Edits to a minibinder against a Mesorhizobium hydrogenase expression/formation protein

Target, hydrogenase expression/formation protein from Mesorhizobium (possibly a single domain): MPSYLVRVLREQMRLPIVDEASIDTFLAPAADKAEHAILFFTGDPALRPEADDVAVVLPELLRAFPGRVRGAIVLRAAEDKLKPRFNVVVMPSLVVTRGAQPLGVIGKIRDWSEYMEKIGNWLSADAPVMAASGGSKVEITHAGNQIAR

Starting minibinder: SVEELLKKEKKTEKDMEIIIRYYLGKARSILTPERIARTERNLLIAFREGVMTAQDVVEYLEEILKVAEGKLSNAVLEVYLHILARAAKEAQ

Structure prediction before any mutation:
């Protein structure tokens, strides 16, 4: 990677790292924090080279939604325990949440427009929440507020 | 020639314009004409304002051309173009 891009990306890629112990504190709602987050599950970069590309894309995605989303990297050692909670099946993955509730997952490297479309839709007030157990999905809609579980 | 310009110790803005156009001529399969023109303008601004050295500009061009060889994803190319555009805007 060119030395100019390395300098810029280092300045922009200082994201918090979260594990089983810290992730709920990171995701907790607060008056001075964005409600939504993007969690980066990297996998092993030696086995999943596209994880490096997602690492380059994530900071720019956060900039594309200014003030609306926070980013964090999931600690490698914590990934296996956290994958089921966030419905992560493949690596690398980005998980978009509202508070602690997953809204969706984007696996592997995708085109920029796919990231923008999916993330934009999930940041909407009507985005349904993914079911954490893989059973029933909890849908939260702005129009109803009263949803089936 | 572009090869002789690349070897110059101190490159002028005119030298850089020629070098940039040479590399972007190779990018027509991966960038629209509009995006090529914006990239050229942004690189010249970044060089003129001292944000990027001549070496920085050449390395950037070589990196984005990797898309044509399948060695760089389109998503990463998009990010690199955004980074450059922001740098040029902030330099003005």
């Amino acid at each position: 990677m060119p030395s100019y891009l390395v300098r810029v990306l280092r300045e922009q890629m200082r994201l918090p790292i979260v594990d089983e112990a810290s992730i709920d504190t990171f995701l907790a709602p607060a008056a001075d924090k964005a409600e939504h987050a993007i969690l980066f599950f990297t996998g092993d970069p030696a086995l999943r080279p596209e994880a490096d590309d997602v690492a380059v894309v994530l900071p720019e995605l956060l900039r594309a939604f200014p003030g609306r989303v926070r980013g964090a990297i999931v600690l490698r050692a914590a990934e296996d325990k956290l994958k089921p909670r966030f419905n992560v099946v493949v690596m690398p993955s980005l998980v978009v949440t509202r508070g602690a509730q997953p809204l969706g997952v984007i696996g592997k490297i995708r085109d920029w427009s796919e990231y923008m479309e999916k993330i934009g839709n999930w940041l909407s007030a009507d985005a349904p929440v993914m079911a954490a157990s893989g059973g029933s999905k909890v849908e939260i809609t702005h129009a109803g507020n009263q949803i089936a579980r | 020639s572009v090869e002789e310009l690349l070897k110059k110790e101190k490159k002028t803005e005119k030298d850089m314009e020629i070098i940039i156009r040479y590399y972007l001529g190779k990018a027509r399969s991966i960038l629209t004409p509009e995006r090529i023109a914006r990239t050229e303008r942004n690189l010249l601004i970044a060089f003129r304002e001292g944000v990027m050295t001549a070496q920085d500009v050449v390395e950037y061009l070589e990196e984005i051309l990797k898309v044509a060889e399948g060695k760089l994803s389109n998503a990463v190319l998009e990010v690199y173009l955004h980074i450059l555009a922001r740098a040029a805007k902030e330099a003005q």

All structures and outcomes here were computed, and none comes from a binding experiment.

Variant 1. Predicted binding after Val79Ala was better than that of the starting design. Val79, in the binder's fifth helix, had touched target Val56, Val57, Glu60 and Trp112, whereas alanine reached only Val56 and Glu60. Nearby contacts shifted: binder Asn74 gained a hydrogen bond to the backbone of target Trp112, and binder Ser73 lost one to target Asp53. The smaller side chain probably let the helix settle more comfortably. This variant became the running best.

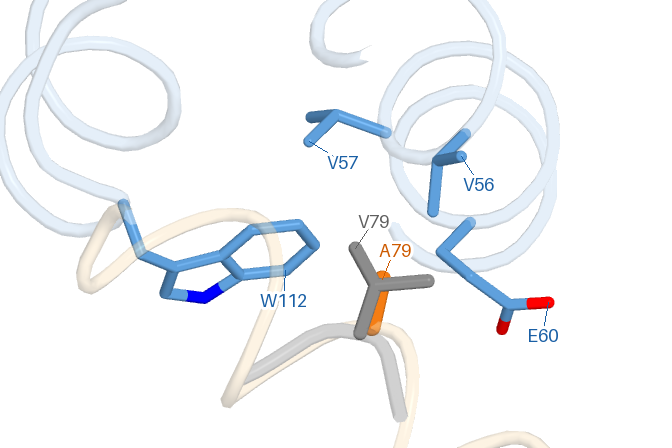
Val79Ala, with the old side chain in gray, the new one in orange, and target Val56, Val57, Glu60 and Trp112 in blue. Each close-up shows one of several predicted models, with close polar atoms joined by dashes; the text follows the consensus of the predictions, so the two can differ.

Variant 2. Carrying Ala75Val and Ala79His, the binder was predicted to underperform the running best by a wide margin. Binder Ala75 had rested against target Val57, Trp112 and Tyr115, one helical turn from Ala79. With both enlarged, the binder could not be placed reliably on the target. Crowding is a plausible cause, though the two effects could not be separated. Neither edit was kept.

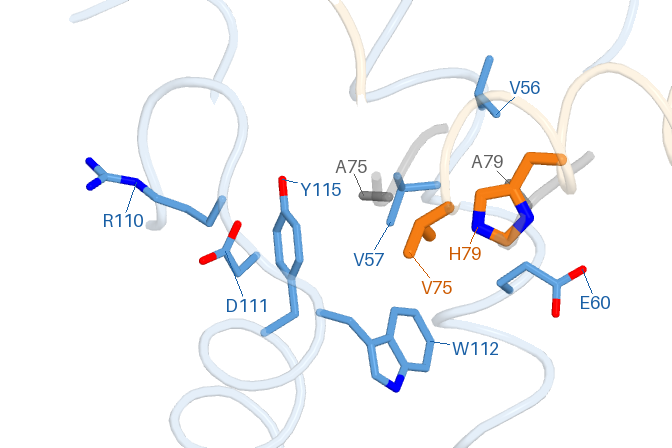
Ala75Val and Ala79His with target Val56, Val57, Glu60, Trp112 and Tyr115.

Variant 3. Given Ala75Asp and His82Met, modelled binding dropped sharply. Binder His82 had lain against target Glu60 and Trp112, but no dependable arrangement emerged for the edited complex. Aspartate at position 75 would put a charge among largely nonpolar target side chains, which is usually costly, although the methionine may also have contributed. Both edits were discarded.

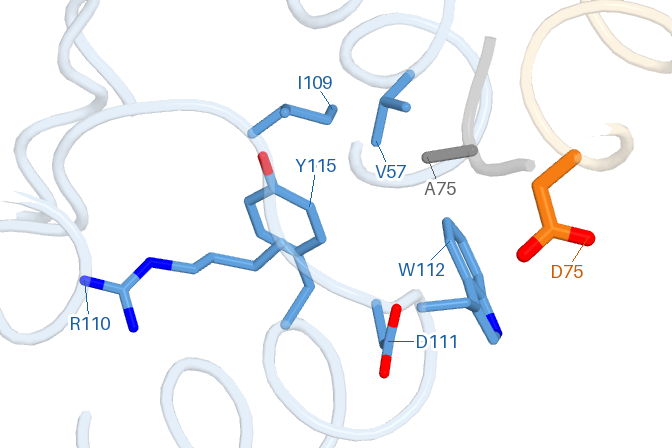
Ala75Asp with target Val57, Asp111, Trp112 and Tyr115.

Variant 4. Computed binding after Arg86Lys was far worse than that of the running best. Arg86, further along the binder's fifth helix, had formed a salt bridge with target Glu60 and leaned against target Arg63 despite their like charges. Lysine held no lasting contact, and binder His82 lost touch with target Trp112. Positive charge alone apparently could not replace arginine's reach and broad guanidinium group, so arginine stayed.

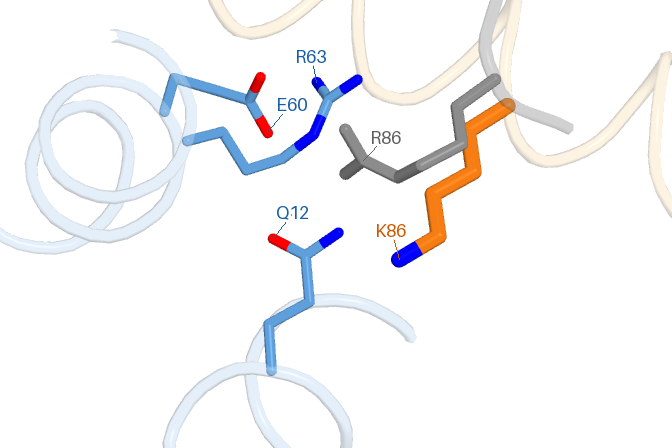
Arg86Lys with target Gln12, Glu60 and Arg63.

Variant 5. The binder carrying Ala75Ile fell far short of the running best in predicted binding. Isoleucine kept alanine's contacts with target Val57, Trp112 and Tyr115 and added Ile109 and Asp111. However, binder Asn74 lost both its contact with target Asp111 and its hydrogen bond to the Trp112 backbone. The extra bulk may have wedged the start of the helix out of position. Alanine was retained.

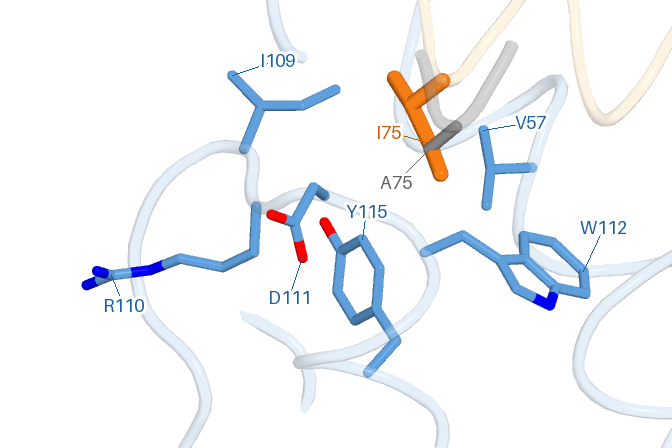
Ala75Ile among target Val57, Ile109, Asp111, Trp112 and Tyr115.

Variant 6. With Ala79Gln, expected binding fell steeply. Alanine had fitted against target Val56 and Glu60, while the glutamine variant gave no trustworthy bound structure. Taken with the valine and histidine results, this suggested that binder position 79 had very little room, whatever the side chain's polarity. The edit was dropped.

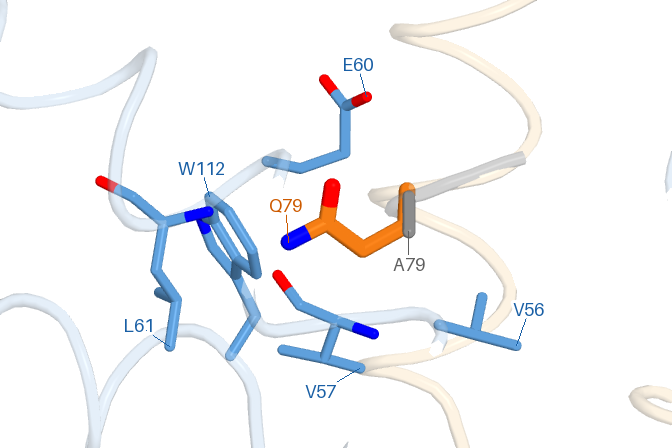
Ala79Gln, overlaid on the earlier design's pose, with target Val56, Val57, Glu60, Leu61 and Trp112.

Variant 7. After Gln55Lys and His82Leu, predicted binding was better than that of the running best. Position 55, in the binder's fourth helix, made no persistent target contact before or after. Leu82 touched target Glu60 and Trp112, just as histidine had. Leucine may offer the tryptophan ring a better hydrophobic partner, but neither edit was tried alone, so the credit could not be assigned. Both were carried forward.

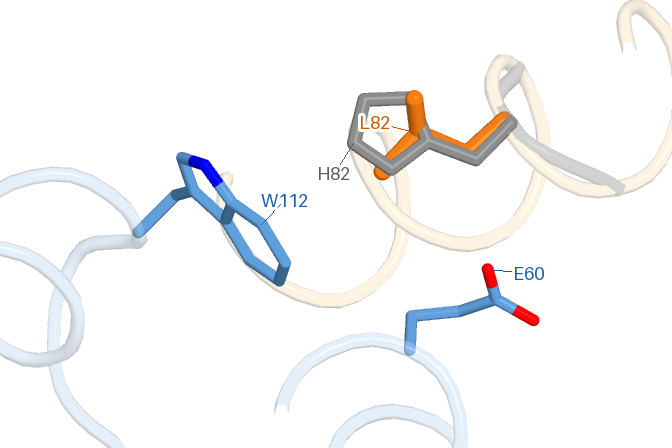
His82Leu beside target Glu60 and Trp112.

Variant 8. Carrying Arg86Lys on this updated background, the binder underperformed the running best in the prediction. Here arginine had a hydrogen bond to target Gln12 as well as its salt bridge to Glu60. Lysine lost both yet remained against target Arg63, presumably keeping the repulsion without the compensating attraction. Arginine again stayed.

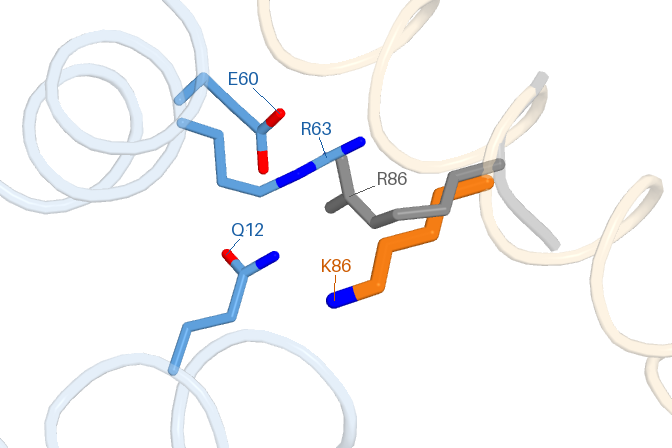
Arg86Lys near target Gln12, Glu60 and Arg63.

Variant 9. Given Glu78Gln, computed binding stayed about level. Both side chains lay against target Trp112 from the binder's fifth helix. They are nearly the same shape, so this contact seemed not to depend on the negative charge. The running best kept Glu78.

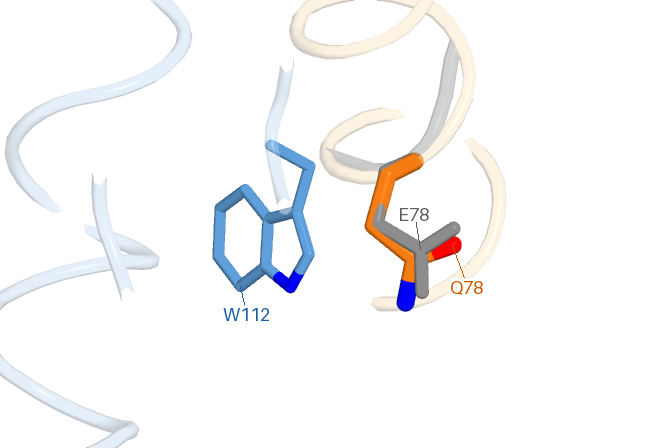
Glu78Gln next to target Trp112.

Variant 10. Modelled binding after Asp56Val was worse than that of the running best. Asp56, in the binder's fourth helix, had touched target Tyr4 and formed a salt bridge with target Arg7. Valine preserved only the tyrosine contact, and binder Glu59 also lost its hydrogen bond to the backbone of target Ser3. The missing charge pair is the likeliest explanation. The edit was set aside.

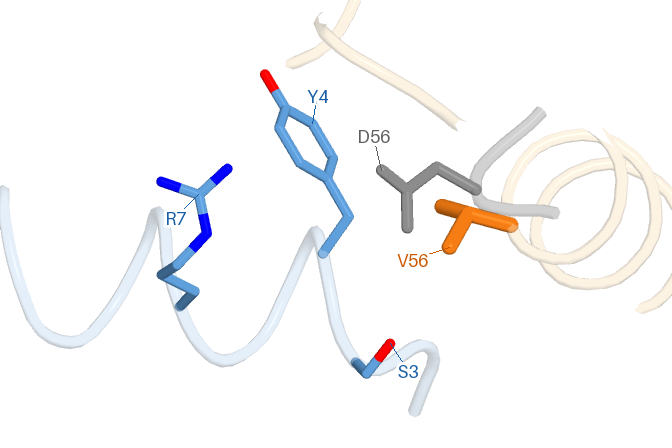
Asp56Val with target Ser3, Tyr4 and Arg7.

Variant 11. The binder carrying Leu72Lys was predicted to outperform the running best. Leu72, in the loop before the fifth helix, had no stable partner on the target, whereas lysine formed a salt bridge with target Asp53. That pairing probably drove the gain, although the fourth helix also traded contacts with target Pro2 and Ser3 for new ones with Tyr4 and Leu5. Lys72 joined the running best.

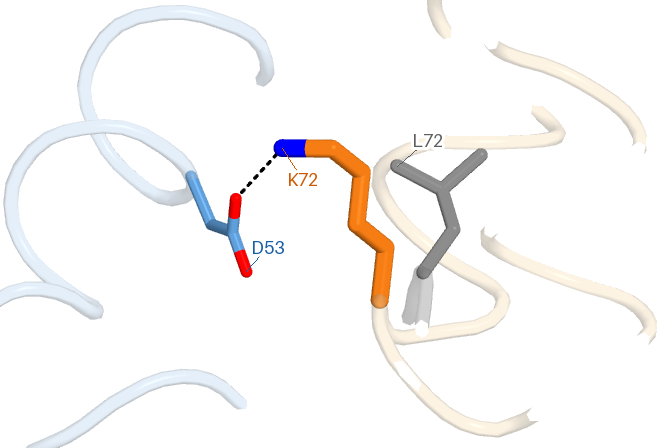
Leu72Lys with target Asp53.

Variant 12. With Ala75Ser, predicted binding dropped. Serine kept alanine's target neighbors and added a hydrogen bond to the backbone of target Arg110, while binder Ser73 gained others to target Arg110 and Asp111. Meanwhile, binder Asp56 lost its hydrogen bond to target Tyr4, and binder Glu63 parted from target Leu5. The new bonds may not have repaid those losses and the cost of burying a hydroxyl. Ala75 remained.

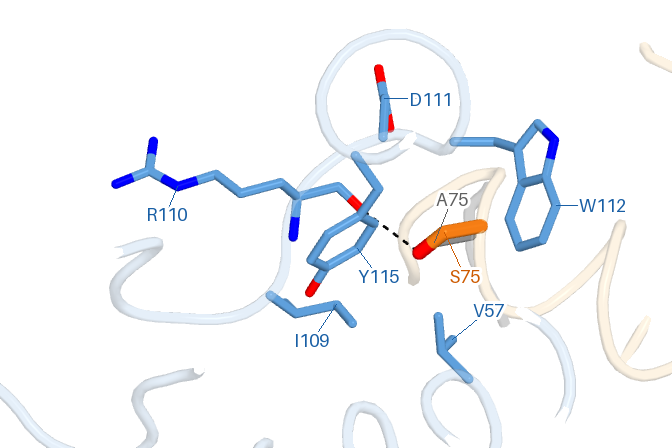
Ala75Ser among target Val57, Arg110, Asp111, Trp112 and Tyr115.

Variant 13. Expected binding after Glu59Leu and Ile83Thr was far worse than that of the running best. Binder Glu59 had only grazed target Ser3, and leucine found no regular partner. Ile83, in the fifth helix, had nestled against target Leu5, Val8 and Glu60. Threonine kept Leu5 and hydrogen-bonded to Glu60 but lost Val8. Poorer hydrophobic packing is a reasonable suspect, though the paired edits left that unproven. Neither was kept.

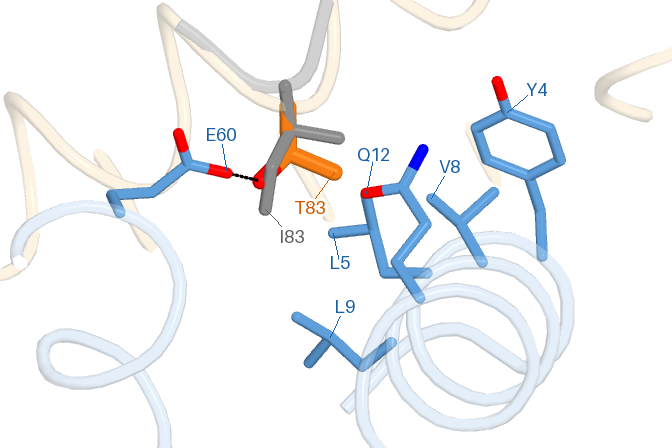
Ile83Thr with target Leu5, Val8, Leu9 and Glu60.

Variant 14. Given Glu59Asp, modelled binding held roughly steady. Aspartate sat against target Ser3, which glutamate had merely brushed. This fourth-helix position appeared to accept either length of acidic side chain, and the running best kept Glu59.

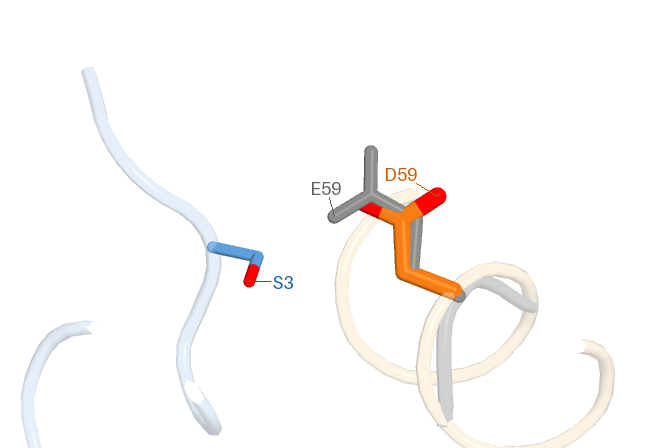
Glu59Asp beside target Ser3.

Variant 15. Carrying the loop edits Met52Tyr and Ser73Tyr, the binder trailed the running best in predicted binding. Tyr52 touched target Tyr4 as methionine had, and Tyr73 lay against target Ile109 and Arg110, which serine had only skimmed. Target Tyr4 gained a contact with binder Tyr60 but lost one with binder Val51, along with its hydrogen bond to binder Asp56. These mixed changes did not clearly explain the result, and both edits were left out.

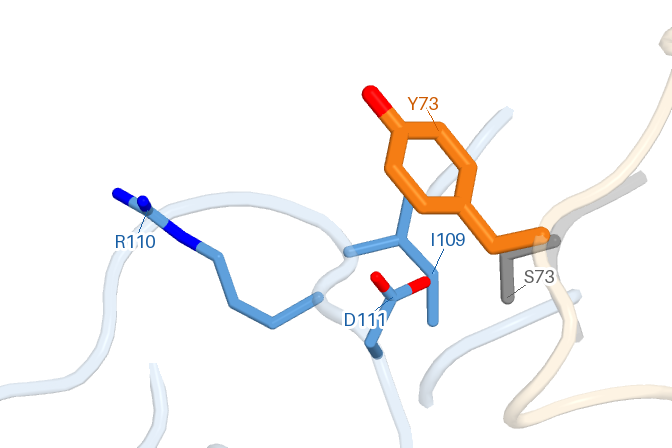
Ser73Tyr with target Ile109, Arg110 and Asp111.

The best design overall was variant 11, which combined Gln55Lys, Leu72Lys, Val79Ala and His82Leu. It was predicted to bind far better than the starting design, with a confidently modelled interface.

Final sequence: SVEELLKKEKKTEKDMEIIIRYYLGKARSILTPERIARTERNLLIAFREGVMTAKDVVEYLEEILKVAEGKKSNAVLEAYLLILARAAKEAQ

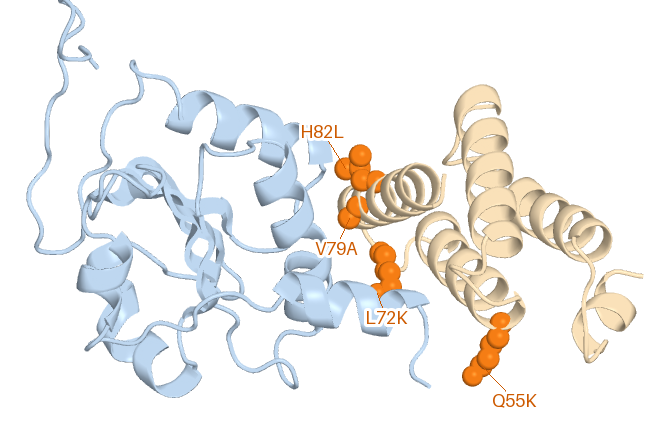
The final complex, with the target in pale blue, the binder in pale orange and the side chains changed from the start as orange spheres.

Against this target, the predictions favor a binder whose fifth helix presents very small side chains at positions 75 and 79. Alanine did best at both, facing target Val57, Trp112 and Tyr115 from the first and Val56 and Glu60 from the second. Larger hydrophobic residues appear to suit positions 82 and 83, with leucine against target Trp112 and isoleucine against target Leu5 and Val8, though that evidence came from paired edits.

Around this core, the predictions favor three salt bridges: binder Lys72 to target Asp53, binder Asp56 to target Arg7, and binder Arg86 to target Glu60. They tolerate conservative swaps at binder positions 59 and 78. They disfavor bulk at 75 or 79, a polar group at 75, removal of the acid at 56, and lysine in place of arginine at 86.